The site on this target, a VOC domain-containing protein from Streptomyces, mixed charged and nonpolar chemistry within a small area. A loop placed a lysine close to acidic side chains, a histidine and a proline, while the neighboring strands presented phenylalanines and alanines. An antibody Fv therefore had to accommodate charges of both signs and cover the greasy surface beside them. All structures and binding outcomes described here were computed, not measured.

Target sequence: MPLQMELVAITLDCPDPLALAAFYQQATGFEPHPKSDAEFAGLNREDGLFIGFQRVEDYRAPSWPGQIVLQQLHICFKVVESLDEAEARLLELGAGKPDHQPHGDRARVLTDPAGHPFCIDTR

Starting Fv: VH: EVQLQQSGAELVRAGSSVKMSCKASGYTFTDYIMNWVKQRPGQGLEWIGYIRPRSGYTKYNEKFKGKTTLTVDKSSSTAYMQLRSLTSEDSAVYFCARSDYLQLLDEFDYWGQGTTLTVSS VL: DISMTQGTSSLSARLGDRVTISCRASQDVYNYLNWYQQKPDGTVSLLIYYTNKLHSGVPSRFSGSGSGTDYSLTISTLEQEDIATYFCQQDYYLPLTFGGGTKLEIK

Residues were numbered sequentially along each chain. In the starting model, heavy-chain CDR-H2 met target Asp37 to Glu39, and CDR-H3 reached target Ala9, Phe40 and Phe50. CDR-H3 and light-chain CDR-L3 both contacted the target loop from His33 to Lys35. Each design was compared with the parent sequence, meaning the best one found up to that point.

When light-chain Tyr32→Trp and Tyr92→Phe were modeled together, the complex was destabilized. In the parent sequence, Tyr32 in CDR-L1 had grazed target His33 and Asn44, and Tyr92 in CDR-L3 had rested against target His33 and Pro34. The mutant could not be placed reliably, so the effects of the larger ring and the missing hydroxyls could not be distinguished. Neither mutation was kept.

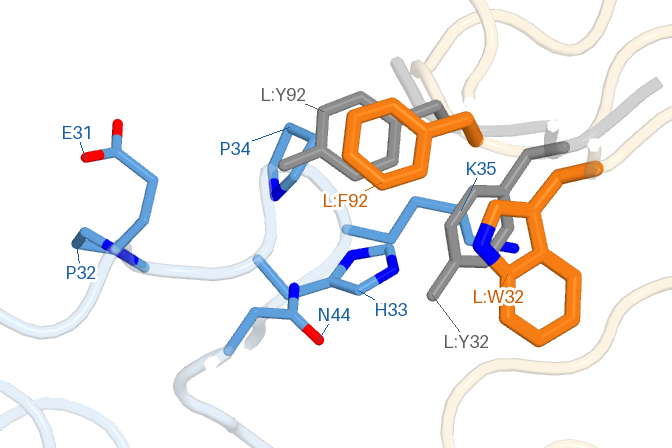
Light-chain Tyr32→Trp and Tyr92→Phe near target His33, Pro34 and Asn44, with old side chains in gray, new ones in orange and target residues in blue. Here and below, any dashes link polar atoms that lie close in one sampled model; the description keeps to bonds found in a majority of the models.

With heavy-chain Tyr50→Met and Ser55→Pro present, the binder's predicted hold on the target stayed about the same. These CDR-H2 mutations removed the hydrogen bonds from Tyr50 to target Asp37 and from Ser55 to target Glu39, and heavy-chain Tyr57 lost contact with target Asp37 and Ala38. However, heavy-chain Lys59 formed a salt bridge with Asp37, while light-chain Tyr32 settled against target His33 and hydrogen-bonded to target Asn44. These gains may have offset the losses. The parent sequence was retained.

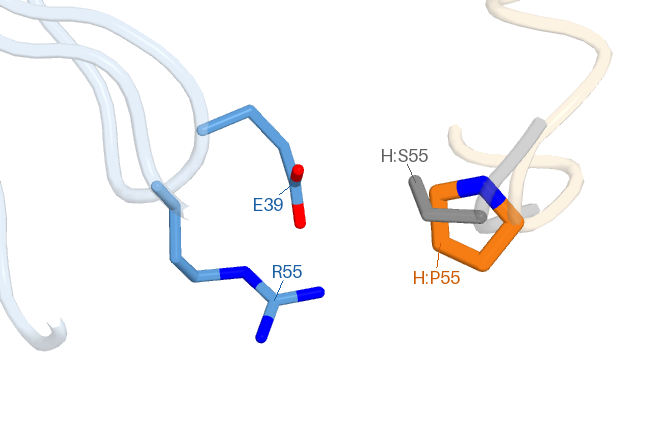
Heavy-chain Ser55→Pro with target Glu39 and Arg55.

The variant carrying heavy-chain Gln103→Asn and light-chain Tyr93→Ser was predicted to bind more weakly than the parent sequence. Gln103 in CDR-H3 had lain against target Ala9 and Phe50, and Tyr93 in CDR-L3 against target Pro34. Both replacements were smaller and may have left nonpolar surface uncovered, but no dependable arrangement emerged to confirm this. The pair was dropped.

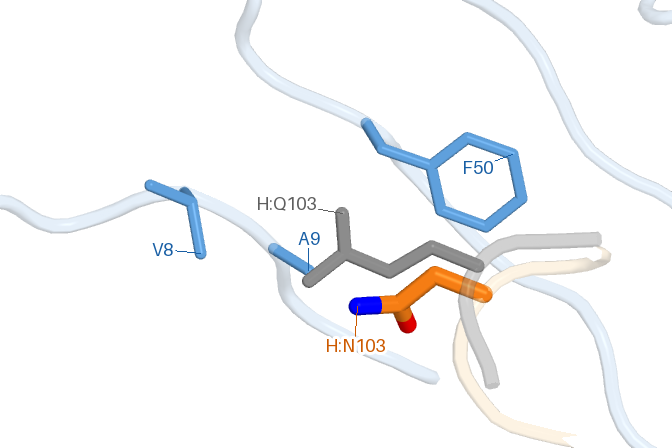
Heavy-chain Gln103→Asn with target Val8, Ala9 and Phe50.

Modeling light-chain Asp91→Pro with Tyr92→Leu strongly destabilized the complex. Asp91 had made a backbone hydrogen bond with target Lys35, next to the contact of Tyr92 with target His33 and Pro34. Proline restricts the backbone and could have reshaped CDR-L3, while leucine lacks a flat ring to lay against the target loop. The binding geometry was too uncertain to test either idea, and both mutations were rejected.

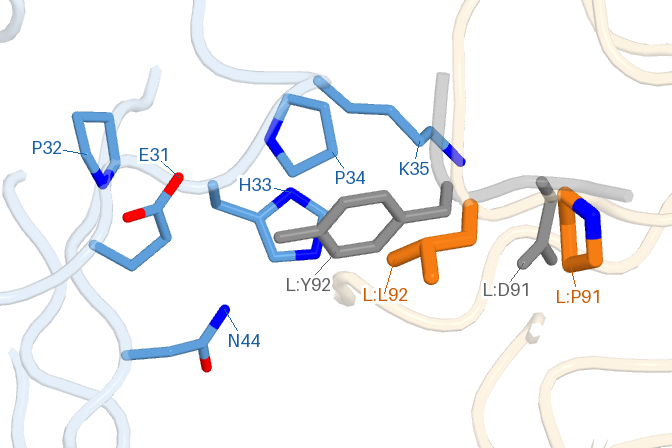
Light-chain Asp91→Pro and Tyr92→Leu with target His33, Pro34 and Lys35.

Once light-chain Leu94→Gly was introduced, the computed hold on the target loosened sharply. Leu94 in CDR-L3 had leaned on target Lys35, a residue whose long hydrocarbon stem suits a nonpolar neighbor. Glycine offered no side chain and added flexibility, either of which might explain why no convincing complex was obtained. This single mutation isolated the importance of the position, and leucine stayed.

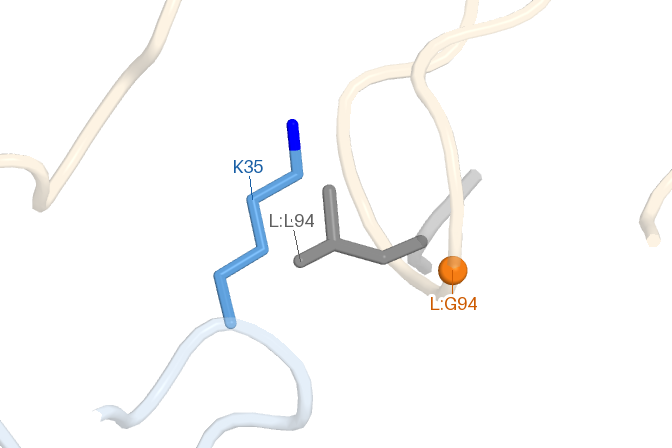
Light-chain Leu94→Gly with target Lys35.

For the variant with heavy-chain Arg52→Tyr and Gln103→His, predicted binding was stronger than that of the parent sequence. In CDR-H2, Tyr52 exchanged the arginine's salt bridge with target Asp37 for a hydrogen bond, and lay against both Asp37 and target Glu39. His103 kept the glutamine's contacts with target Ala9 and Phe50. The rigid rings may have fitted these surfaces better than flexible side chains, although neither mutation was tested alone. Both were carried forward.

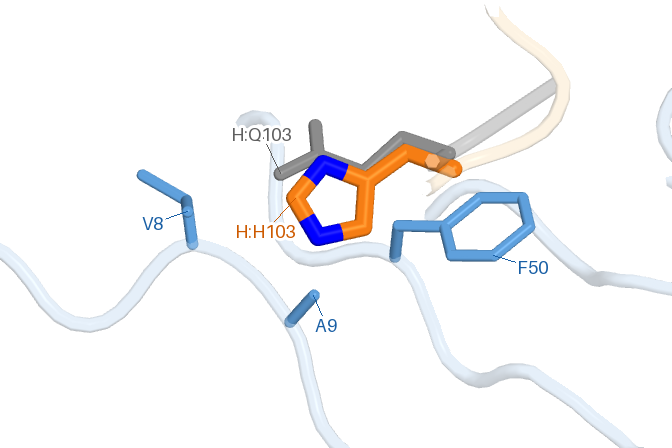
Heavy-chain Gln103→His with target Val8, Ala9 and Phe50.

When heavy-chain Tyr101→Phe was modeled, the stability of the complex was essentially unaffected. In the new parent sequence, Tyr101 in CDR-H3 contacted target Phe40 and Gln54 and hydrogen-bonded to the latter. Phenylalanine kept only a faint contact with Gln54, which suggested that the tyrosine's interactions contributed little. The mutation was not adopted.

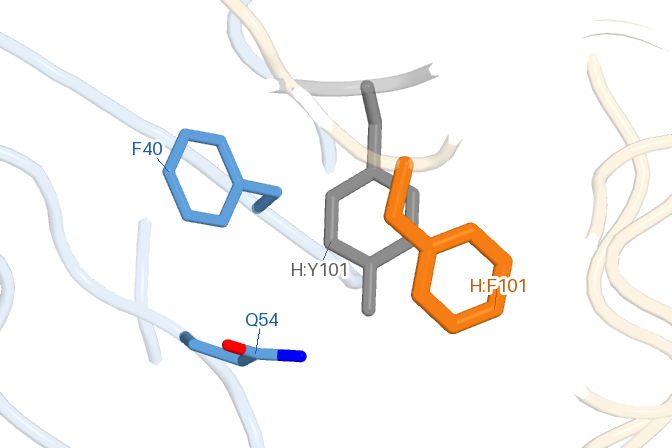
Heavy-chain Tyr101→Phe with target Phe40 and Gln54.

With heavy-chain Ser55→Val and Tyr101→Trp in place, the binder's hold was predicted to loosen greatly. Valine could not reproduce the serine's side-chain hydrogen bond to target Glu39, and tryptophan brought more bulk to the position beside target Phe40 and Gln54. Earlier designs had given up the hydrogen bond at each position without penalty, so crowding was a plausible cause, but the model gave no trustworthy pose in which to check. The parent sequence stood.

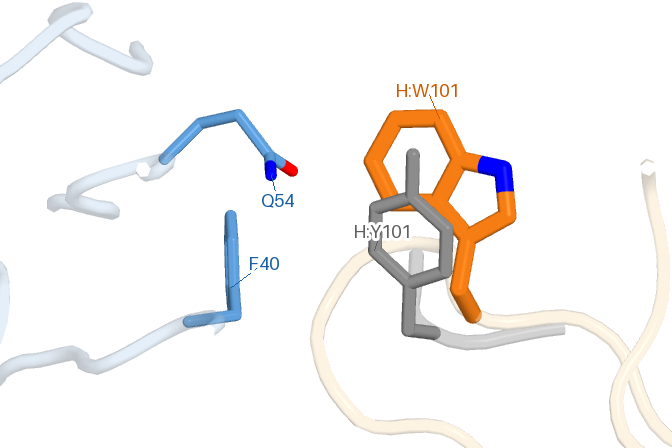
Heavy-chain Tyr101→Trp with target Phe40 and Gln54.

The design combining heavy-chain Tyr50→Arg and Tyr101→Ser showed weaker computed binding than the parent sequence. Neither new residue held a lasting contact with the target, so the hydrogen bond to target Asp37 and the contacts with target Phe40 and Gln54 disappeared. Light-chain Tyr32 gained contact with target His33, apparently too little to compensate. Placing an arginine where tyrosine had reached Asp37 did not produce a salt bridge. Both mutations were discarded.

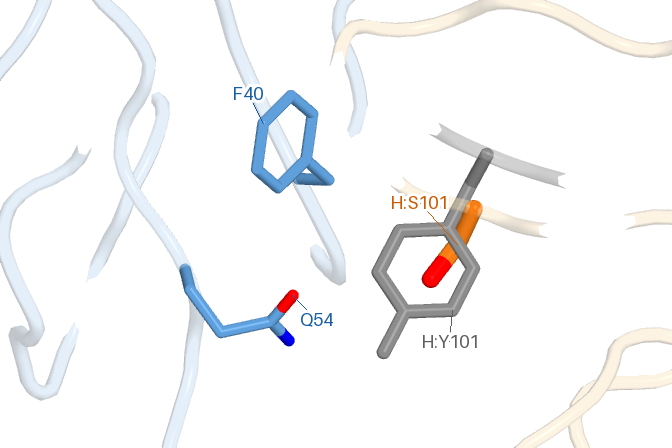
Heavy-chain Tyr101→Ser with target Phe40 and Gln54.

When heavy-chain Tyr101→Arg was modeled alone, the complex was stabilized. The arginine left target Phe40 and Gln54, formed a salt bridge with target Asp37 and hydrogen-bonded to the backbone of target Lys35. Light-chain Tyr32 also gained a hydrogen bond and close contact with target His33. The new interactions apparently outweighed any repulsion from the nearby positive charge of Lys35. Unlike phenylalanine, tryptophan or serine, arginine offered both reach and a charge complementary to Asp37, and it entered the parent sequence.

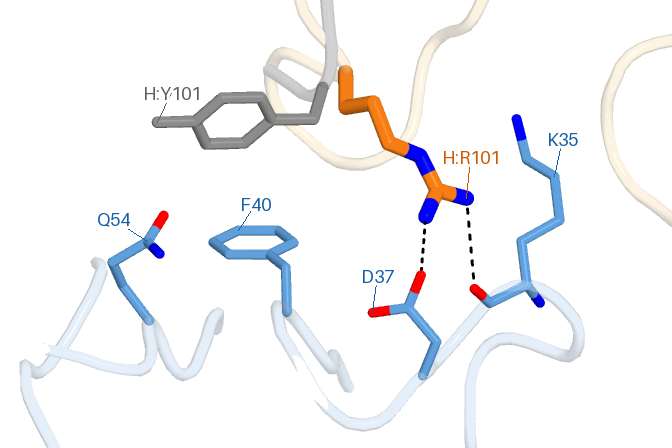
Heavy-chain Tyr101→Arg with target Lys35, Asp37, Phe40 and Gln54.

Given heavy-chain Ser55→Tyr and Tyr57→Phe, the predicted hold on the target loosened. Tyr55 lay against target Glu39 and Glu57 but lacked the serine's hydrogen bond to Glu39. Phe57 stayed against target Asp37 and Ala38 while losing the tyrosine's contact with Glu39. Extra aromatic surface seemed a poor trade for polar contact at this acidic edge, though the two effects were not separated. Neither mutation was carried forward.

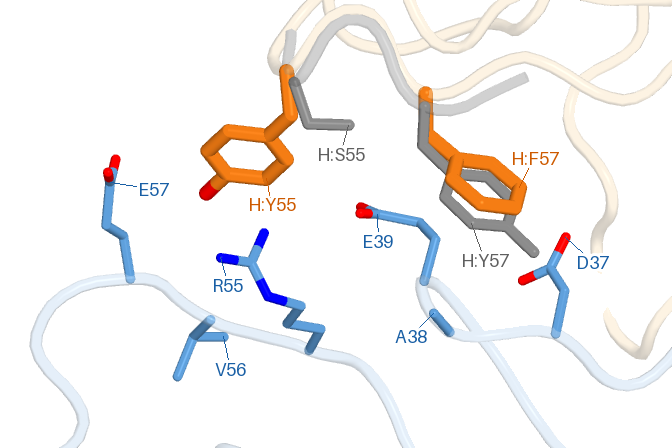
Heavy-chain Ser55→Tyr and Tyr57→Phe with target Asp37, Ala38, Glu39 and Glu57.

The variant bearing heavy-chain Ser55→Gln and light-chain Leu94→Ile was predicted to bind less strongly than the parent sequence. Gln55 touched target Glu39 without hydrogen-bonding to it, and Ile94 remained against target Lys35, as leucine had. The lost bond may have mattered here, where no new contact made up for it, but a poorer fit of the β-branched isoleucine was also possible. The parent sequence was unchanged.

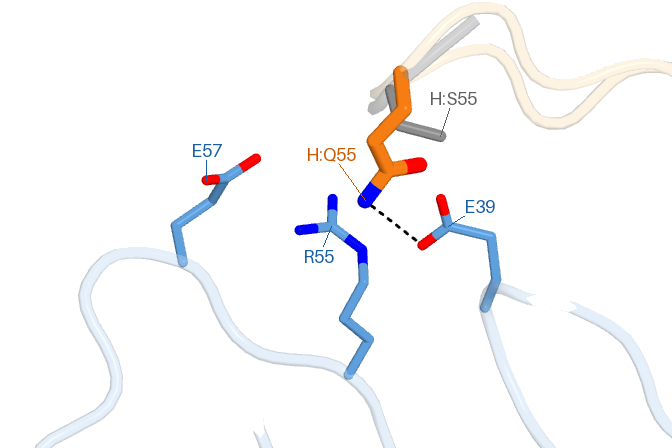
Heavy-chain Ser55→Gln with target Glu39, Arg55 and Glu57.

Modeling heavy-chain Leu102→Arg with light-chain Tyr32→Gln stabilized the complex. Gln32 preserved the hydrogen bond to target His33 but gave up the ring's packing, while position 102 in CDR-H3 had no persistent target contact before or after. The contacts thus did not explain the gain. Both mutations were retained.

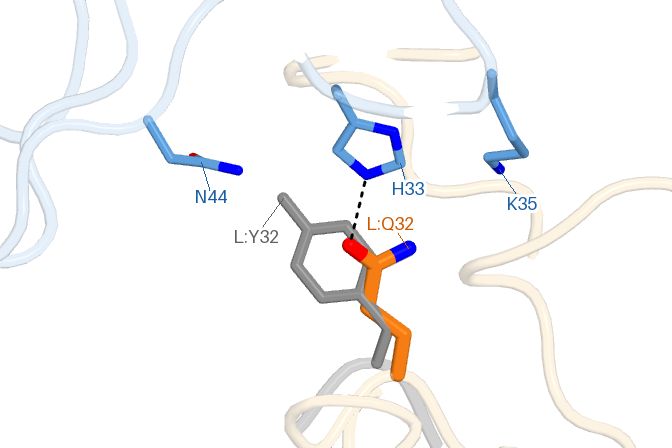
Light-chain Tyr32→Gln with target His33, Lys35 and Asn44.

With heavy-chain Leu105→Arg and light-chain Tyr30→Lys present, the binder's hold was predicted to tighten. Arg105 in CDR-H3 only brushed target Lys35, as the leucine had. Lys30 in CDR-L1 made slight contact with target Glu31, where the tyrosine had made no steady contact, and heavy-chain Leu104 gained a backbone hydrogen bond to target His33. That bond, or longer-range attraction to the acidic target, may have contributed. The pair was kept.

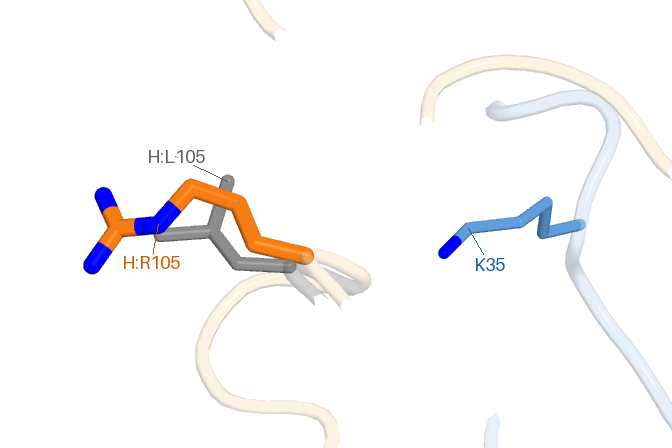
Heavy-chain Leu105→Arg with target Lys35.

This last design was the best overall, with a confidently modeled interface and predicted binding far stronger than that of the starting Fv. It carried heavy-chain Arg52→Tyr, Tyr101→Arg, Leu102→Arg, Gln103→His and Leu105→Arg, together with light-chain Tyr30→Lys and Tyr32→Gln.

Final Fv: VH: EVQLQQSGAELVRAGSSVKMSCKASGYTFTDYIMNWVKQRPGQGLEWIGYIYPRSGYTKYNEKFKGKTTLTVDKSSSTAYMQLRSLTSEDSAVYFCARSDRRHLRDEFDYWGQGTTLTVSS VL: DISMTQGTSSLSARLGDRVTISCRASQDVKNQLNWYQQKPDGTVSLLIYYTNKLHSGVPSRFSGSGSGTDYSLTISTLEQEDIATYFCQQDYYLPLTFGGGTKLEIK

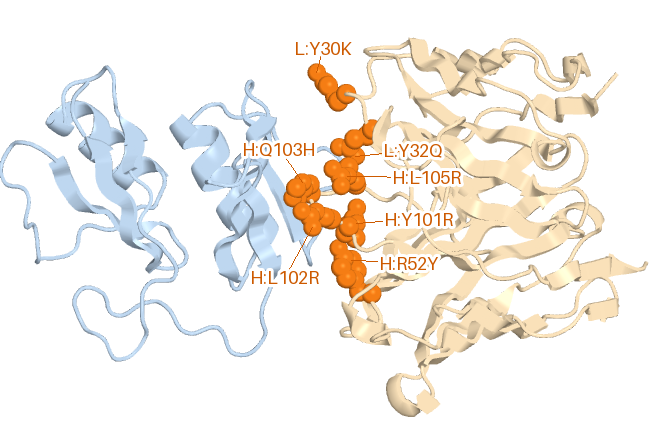
The whole final complex, with the target in pale blue, the binder in pale orange and side chains that differ from the start as orange spheres.

Overall, the predictions favored a binder that surrounded target Lys35, using an acidic side chain at heavy-chain 106, a backbone hydrogen bond from light-chain Asp91 and leucine at light-chain 94. At target Asp37 they favored arginine at heavy-chain 101, the only gain traced to a single mutation, supported by hydrogen-bonding tyrosines at heavy-chain 50 and 52. Heavy-chain Ser55 and Tyr57 suited target Glu39, while heavy-chain His103 and Leu104 covered the nonpolar strand surface. Target His33 and Pro34 were served by light-chain Tyr92 and Tyr93, with a hydrogen bond to His33 from light-chain Gln32. Basic residues at the margins accompanied further predicted gains, though only in paired mutations. The predictions disfavored glycine at light-chain 94 and, less certainly because the mutations were paired, proline or smaller side chains in CDR-L3, larger replacements for heavy-chain Ser55, and tryptophan at heavy-chain 101 or light-chain 32.